Editing a nanobody against YtxJ

The starting design is a 125-residue nanobody (VHH) modelled against the bacillithiol system redox-active protein YtxJ, or possibly one domain of it, from a candidate division Zixibacteria bacterium. Every structure and outcome here comes from computer prediction, with nothing measured in a lab. Residues are numbered sequentially along each chain, without an antibody numbering scheme.

Target: MLKDLENIADFDKALQDSRETPVYIYKHSSSCNISRGAWRAVQELSEEKPELQFRRIMVRENRPLSTDIAQKLRVEHQSPQIILINNGVPIWSATHYGITRDTIMGALKILKSGEEES

Starting nanobody: DVQLVESGGGLVQPGGSLRLSCAASGRTFSTSTMGWFRQAPGKAREFVVAITPGGSTADAVSLEGRFTISRDNAKNTVYLQINSLRPEDTAVYYCASDVDRGGGIFYGARGYDYWGQGTLVTVSS

The two are predicted to dock like this:
Amino acid sequence: MLKDLENIADFDKALQDSRETPVYIYKHSSSCNISRGAWRAVQELSEEKPELQFRRIMVRENRPLSTDIAQKLRVEHQSPQIILINNGVPIWSATHYGITRDTIMGALKILKSGEEES
Amino acid sequence: DVQLVESGGGLVQPGGSLRLSCAASGRTFSTSTMGWFRQAPGKAREFVVAITPGGSTADAVSLEGRFTISRDNAKNTVYLQINSLRPEDTAVYYCASDVDRGGGIFYGARGYDYWGQGTLVTVSS
Repeated sequence: MLKDLENIADFDKALQDSRETPVYIYKHSSSCNISRGAWRAVQELSEEKPELQFRRIMVRENRPLSTDIAQKLRVEHQSPQIILINNGVPIWSATHYGITRDTIMGALKILKSGEEES
Repeated sequence: DVQLVESGGGLVQPGGSLRLSCAASGRTFSTSTMGWFRQAPGKAREFVVAITPGGSTADAVSLEGRFTISRDNAKNTVYLQINSLRPEDTAVYYCASDVDRGGGIFYGARGYDYWGQGTLVTVSS
């Protein structure tokens, strides 16, 4: 499932939602070729696995939100960038060519294996 | 295989600063994410800060920006600058490396494959 974030209230809701299930925050830039591959991976996963929670930020259209998120999470802003949130905190992030189907799913697998060990 | 060796730990006063180093062996340093973790006595190992091969960084929100990571790929070394030291920063500090997992940052220890032996930082007046 994929939703756009437009303001800080939407982001705060996404953090709250991450207390029930992990949420991916995806910062999208439409101005570079690297974003085509990253966006395709996010889009395909959101359609193939509707239980996965994706939230997209259009960086060019909403730079203040992108900046606020970077400050709040203490993750240096990049675009494209993806951040996996669980219980309101980041547990994994990746940028540029590091955003693939394999890395997105790999991060979730590592998170879930840690939950089994608790 | 990668070997990581931390150095620079010691006794410091509150409000002071300290720079830790981590020398890495192995040709995968330039493609690996490097991180710093710490473990206080009786506590779980916690994330401090990490840096990707491309130089992007993230740090723990709870540490209020007092910890800065940098890397020198020519020397296969990563650094941790610790400022405004507090008694609660007393811990063993560990350098960690992934094995080219796509250039992301994991905020938990399970994302890292190689670990140094640790260097002790004690903050006491």

The nanobody's CDR2 lies along a target loop. Binder S56 hydrogen-bonds to target Q78, binder T57 pairs backbones with target E76, and binder A58 rests on target V75. Binder D59 meets target R74 through both a backbone hydrogen bond and a salt bridge, while framework V61 touches target L73 and R74.

CDR3 covers a target strand and helix. Binder I105 and Y107 pair backbones with the strand at S93 and I91, respectively. The Y107 side chain lies against target V75 and P90 through S93, and hydrogen-bonds to S93. Binder F106 sits against target W92, A107 and I110, and binder R110 forms a salt bridge with target E117.

Each trial edits the binder, starting from the running best and being compared with it.

Problem 1. What does G to L at position 108, in CDR3, do?

Solution. It is predicted to boost binding. Glycine only grazes target I91, whereas leucine rests against both I91 and L111. Covering these hydrophobic side chains probably explains the gain, which comes despite binder Y107 losing its hydrogen bond to target S93. L108 joins the running best.

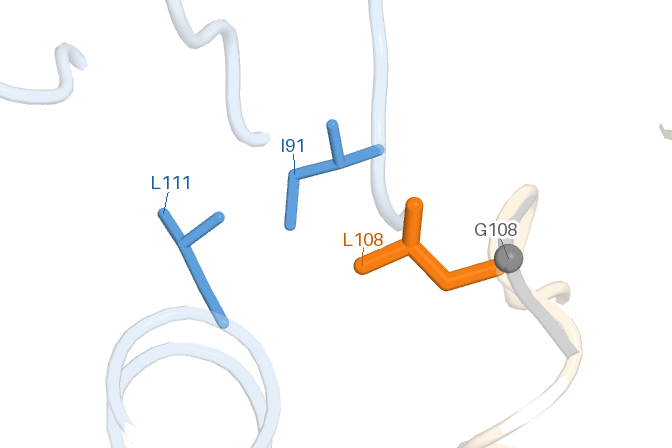
G to L at position 108 beside target I91 and L111, with the old side chain gray, the new one orange and target residues blue. These views use one predicted model apiece and draw its polar contacts as dashes; a bond that most other predictions lack is treated as absent in the text.

Problem 2. What follows from I to V at position 105 with Y to G at position 107, both in CDR3?

Solution. The pair is predicted to destabilize the complex severely, and no reliable pose emerges. Both original residues pair with the target strand, and the tyrosine also covers target P90, I91 and W92. Losing that ring and loosening the backbone is a plausible cause, though the edits are not separated. Neither is kept.

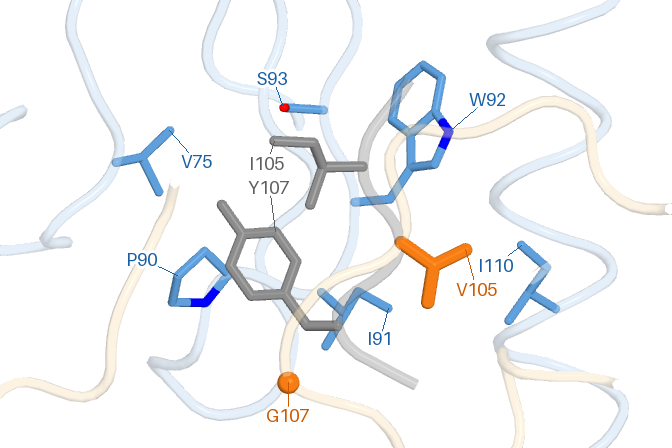
Y to G at position 107 and I to V at position 105, with target V75, P90 through S93 and I110.

Problem 3. How does I to K at position 105 fare?

Solution. Binding is predicted to diminish sharply, so isoleucine stays. The backbone bond to target S93 survives, binder Y107 regains its bond to S93, and binder R110 leans on target I110. These contacts do not explain the drop. A long, charged side chain may suit this stretch of CDR3 poorly.

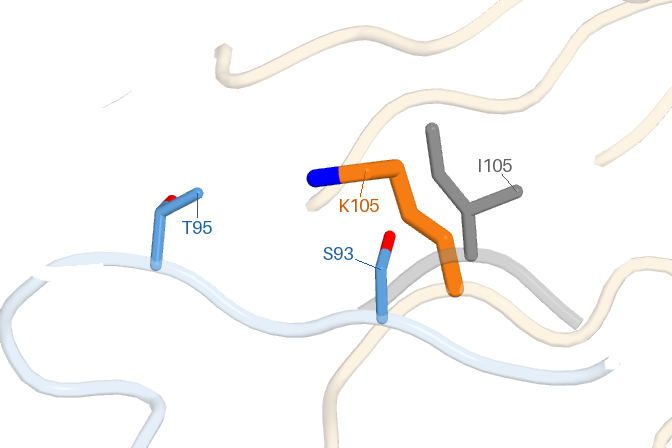
I to K at position 105, near target S93 and T95.

Problem 4. What about F to Y at position 106, in CDR3?

Solution. Predicted binding is essentially unchanged. Either ring lies against target W92, A107 and I110, so the added hydroxyl seems tolerated without contributing. The running best keeps phenylalanine.

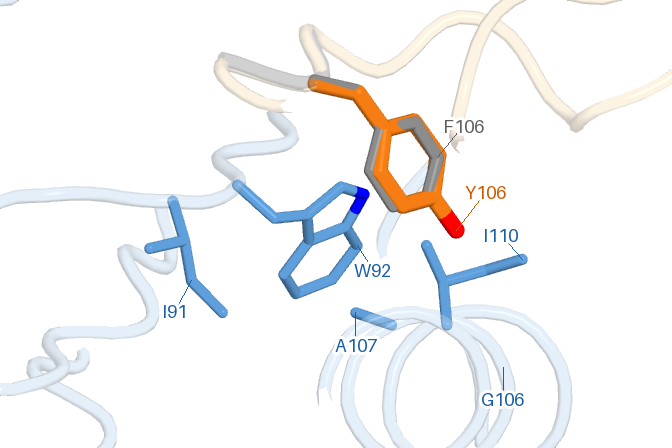
F to Y at position 106, among target I91, W92, G106, A107 and I110.

Problem 5. What is the effect of G to Y at position 102, in CDR3?

Solution. The complex is predicted to be about as stable as before. Glycine only skims target G98 and T103. Tyrosine lies against target G106 and I110, and there is a backbone hydrogen bond to target W92. Added contacts need not bring a net gain, and the edit is left behind.

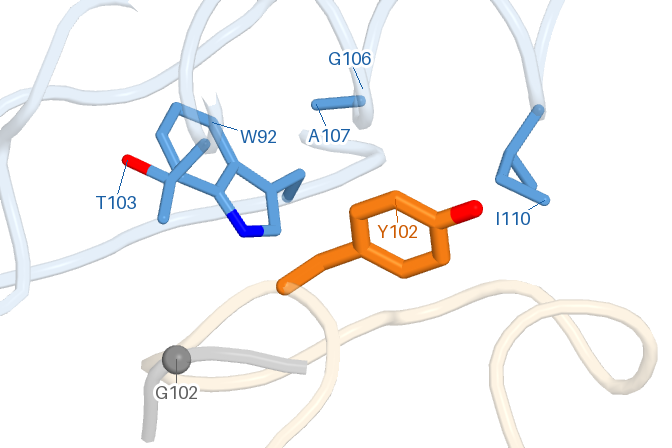
G to Y at position 102, with target W92, T103, G106, A107 and I110.

Problem 6. How does the design respond to S to G at position 56, in CDR2, with R to M at position 110, in CDR3?

Solution. Together they are predicted to diminish binding, and both are dropped. In the running best, serine only brushes the target, as does the glycine replacing it. Arginine hydrogen-bonds to target S113 and the backbone of I110 and L111. Methionine touches target I110 and S113 but cannot donate such bonds from its side chain, a likely but unisolated cause.

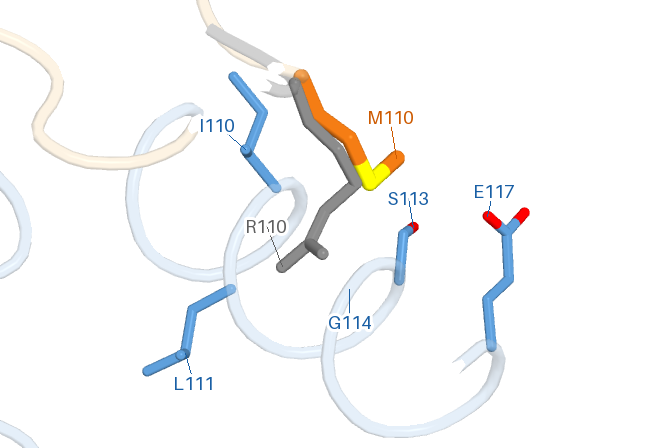
R to M at position 110, beside target I110, L111, S113, G114 and E117.

Problem 7. What comes of G to Y at position 55, in CDR2, with G to A at position 104, in CDR3?

Solution. The pair leaves predicted binding about level. Before and after, position 55 only grazes target E76, and position 104 only grazes target W92, S93 and A94. Neither new side chain finds a firm contact, and neither is carried forward.

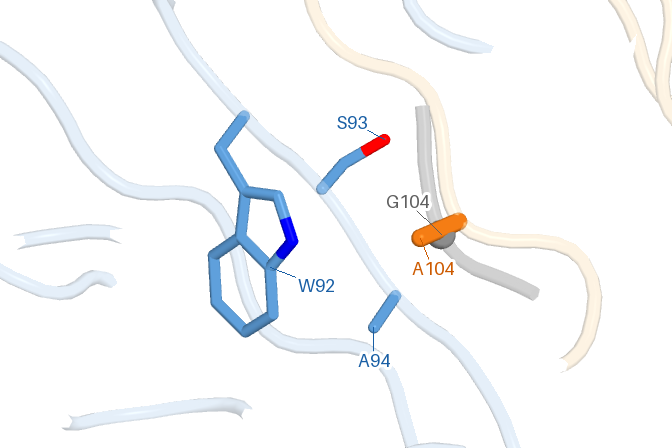
G to A at position 104, next to target W92, S93 and A94.

Problem 8. And G to L at position 104?

Solution. This edit is predicted to destabilize the complex greatly, leaving no dependable pose. Glycine sits just off target W92, S93 and A94. Leucine's branched shape may fit badly there, or disturb the loop just before it pairs with the strand. Glycine stays.

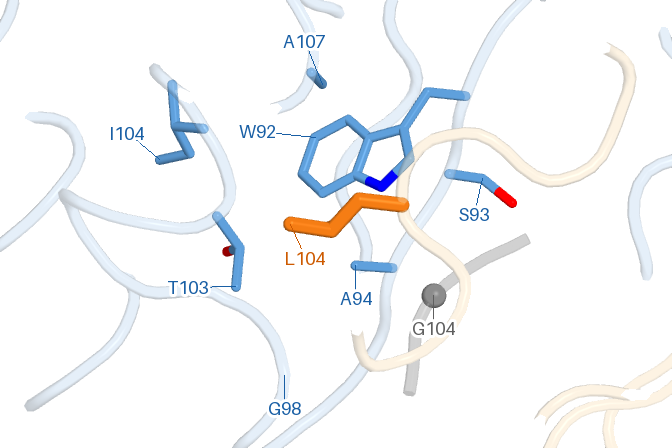
G to L at position 104, laid onto the earlier design's pose, with target W92 through A94, G98, T103, I104 and A107.

Problem 9. What do R to S at position 101 and L to Y at position 108, both in CDR3, do?

Solution. They are predicted to diminish binding and are not kept. Serine loses arginine's faint contact with target T103 and I110. Tyrosine still meets target I91 but no longer L111, while binder Y107 regains its bond to target S93. Leucine may fit between strand and helix better than a flat ring, though either edit could be responsible.

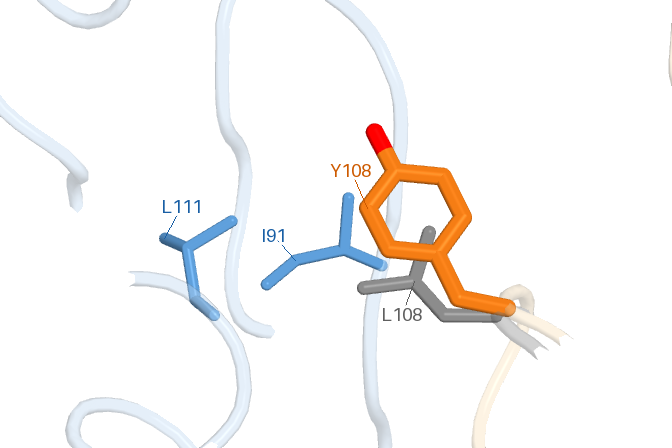
L to Y at position 108, with target I91 and L111.

Problem 10. What happens with A to D at position 58, in CDR2, and Y to T at position 107?

Solution. A large destabilization of the complex is predicted, with no trustworthy pose. Aspartate brings charge where alanine rests on hydrophobic target V75, and threonine removes the ring covering target P90, I91 and W92. Either could be costly, and both are discarded.

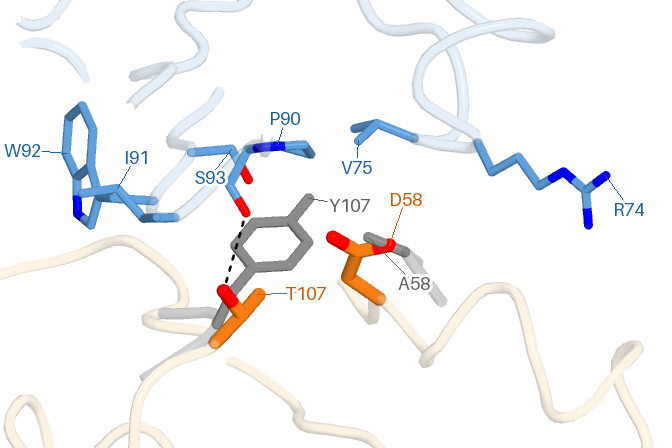
Y to T at position 107 and A to D at position 58, with target R74, V75 and P90 through S93.

Problem 11. What is the result of S to H at position 56 with Y to F at position 107?

Solution. The pair is predicted to boost binding greatly. Histidine lies against target E76 and Q78, which serine only brushes. Phenylalanine keeps the backbone bond to target I91 and the contacts with P90, I91 and W92, and also reaches V75. Without a hydroxyl, the ring may settle better into this hydrophobic patch, but the credit cannot be divided between the edits. Both enter the running best.

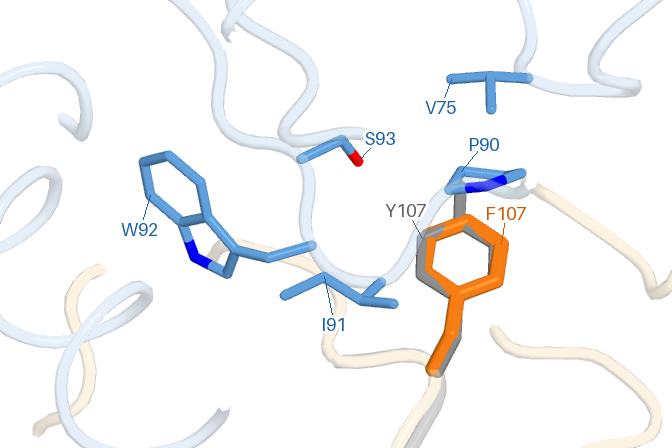
Y to F at position 107, with target V75 and P90 through S93.

Problem 12. How do G to F at position 104 and R to Y at position 110 fare?

Solution. Predicted binding diminishes, and the running best stands. Phenylalanine finds room against target W92, A94, G98 and T103, so size alone does not explain leucine's earlier result. However, neighbouring binder F106 loses contact with target A107. Tyrosine touches target I110, S113 and E117 but lacks arginine's hydrogen bonds to the helix. Either loss might outweigh the new contacts.

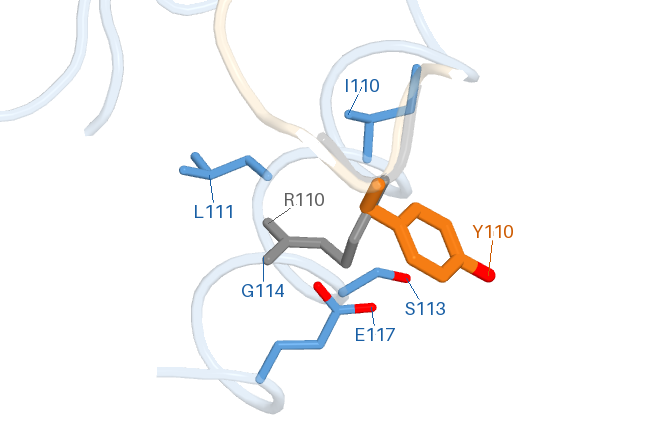
R to Y at position 110, beside target I110, L111, S113, G114 and E117.

Problem 13. What about R to K at position 101 with I to K at position 105?

Solution. These edits are predicted to destabilize the complex markedly, and neither is retained. K101 has no lasting target contact. K105 keeps the backbone bond to target S93 and adds another hydrogen bond there, and binder H56 gains one to target E76. The contacts again offer little explanation, but K105 alone causes a large drop in trial 3, making it the likelier cause.

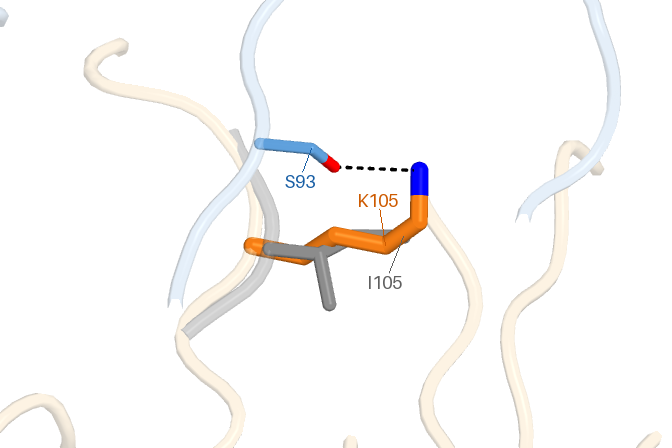
I to K at position 105, beside target S93.

Problem 14. What follows from D to E at position 59, in CDR2, with F to Y at position 107?

Solution. Binding is predicted to diminish steeply, so both are dropped. Glutamate keeps the backbone bond to target R74 but loses the salt bridge and close side-chain contact, suggesting that length matters as well as charge. Tyrosine hydrogen-bonds to target S93 but gives up V75. Each edit may contribute.

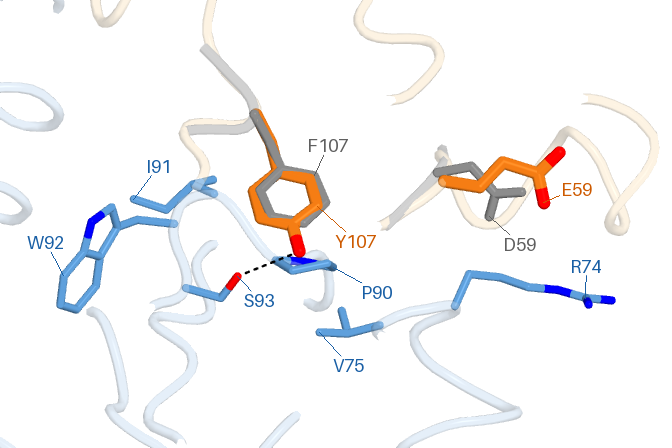
F to Y at position 107 and D to E at position 59, with target R74, V75 and P90 through S93.

Problem 15. What does F to D at position 107 do?

Solution. It is predicted to destabilize the complex drastically, and no pose can be trusted. A short, charged group replaces the ring covering target V75, P90, I91 and W92, probably a poor match for so hydrophobic a surface. Phenylalanine stays.

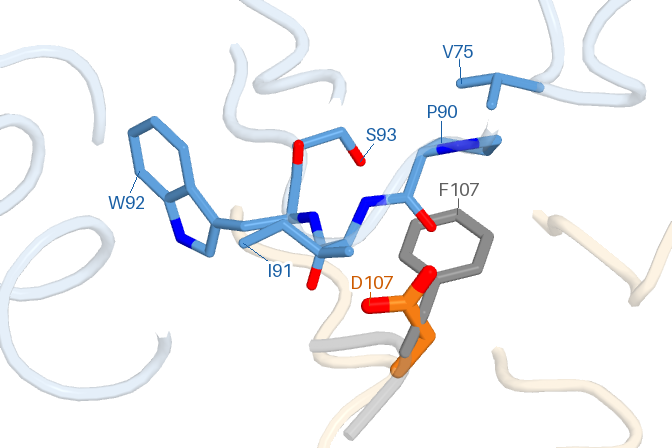
F to D at position 107, laid onto the earlier design's pose, with target V75 and P90 through S93.

Problem 16. How does I to T at position 105 fare?

Solution. Little change in binding is predicted, and the edit is not adopted. The backbone bond to target S93 persists, while binder H56 and G103 gain hydrogen bonds to target E76 and W92, respectively. Threonine, like isoleucine and unlike lysine, is uncharged and branches next to the backbone, which may favor strand pairing.

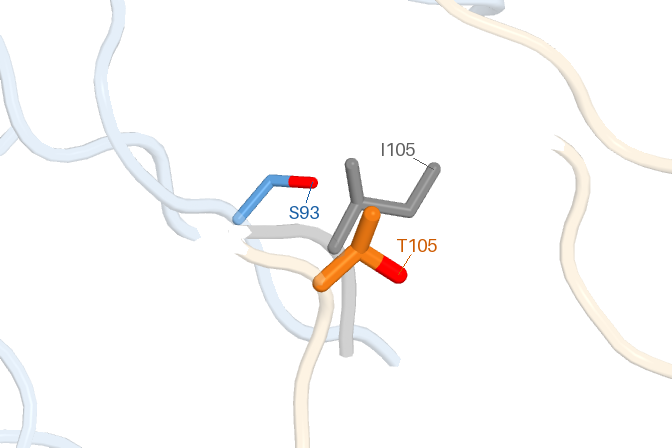
I to T at position 105, beside target S93.

Problem 17. What is the effect of F to I at position 107?

Solution. Isoleucine is predicted to diminish binding and is not kept. It preserves the backbone bond and side-chain contact with target I91 but loses V75, P90 and W92. Hydrophobicity alone appears insufficient without the ring's breadth.

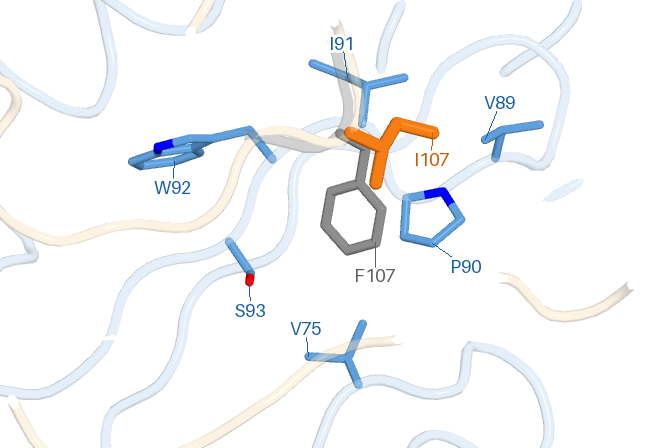
F to I at position 107, with target V75 and V89 through S93.

The overall best is the design from trial 11, carrying S to H at position 56, Y to F at position 107 and G to L at position 108. It is predicted to bind far better than the start, with a confidently modelled interface.

Final nanobody: DVQLVESGGGLVQPGGSLRLSCAASGRTFSTSTMGWFRQAPGKAREFVVAITPGGHTADAVSLEGRFTISRDNAKNTVYLQINSLRPEDTAVYYCASDVDRGGGIFFLARGYDYWGQGTLVTVSS

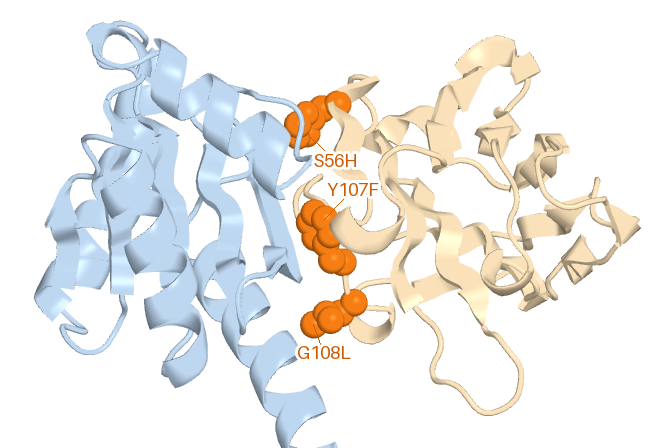
The whole final complex, with the target pale blue, the binder pale orange and side chains that differ from the start as orange spheres.

The predictions favor a binder that pairs backbones with the target's strand and loop while covering the hydrophobic surface beside them. In CDR3, they favor phenylalanine at 107 over target V75, P90, I91 and W92, leucine at 108 against target I91 and L111, and an aromatic ring at 106. Isoleucine or threonine suits 105, and arginine at 110 supplies hydrogen bonds to the helix. In CDR2, they favor histidine at 56 against target E76 and Q78, alanine at 58 on target V75, and aspartate at 59 opposite target R74, although edits at these positions and at 110 are only tested in pairs.

The predictions argue against non-aromatic residues at 107, lysine at 105 and leucine at 104, where glycine or alanine is tolerated. They also caution against choosing an edit merely because it adds a contact or preserves a charge.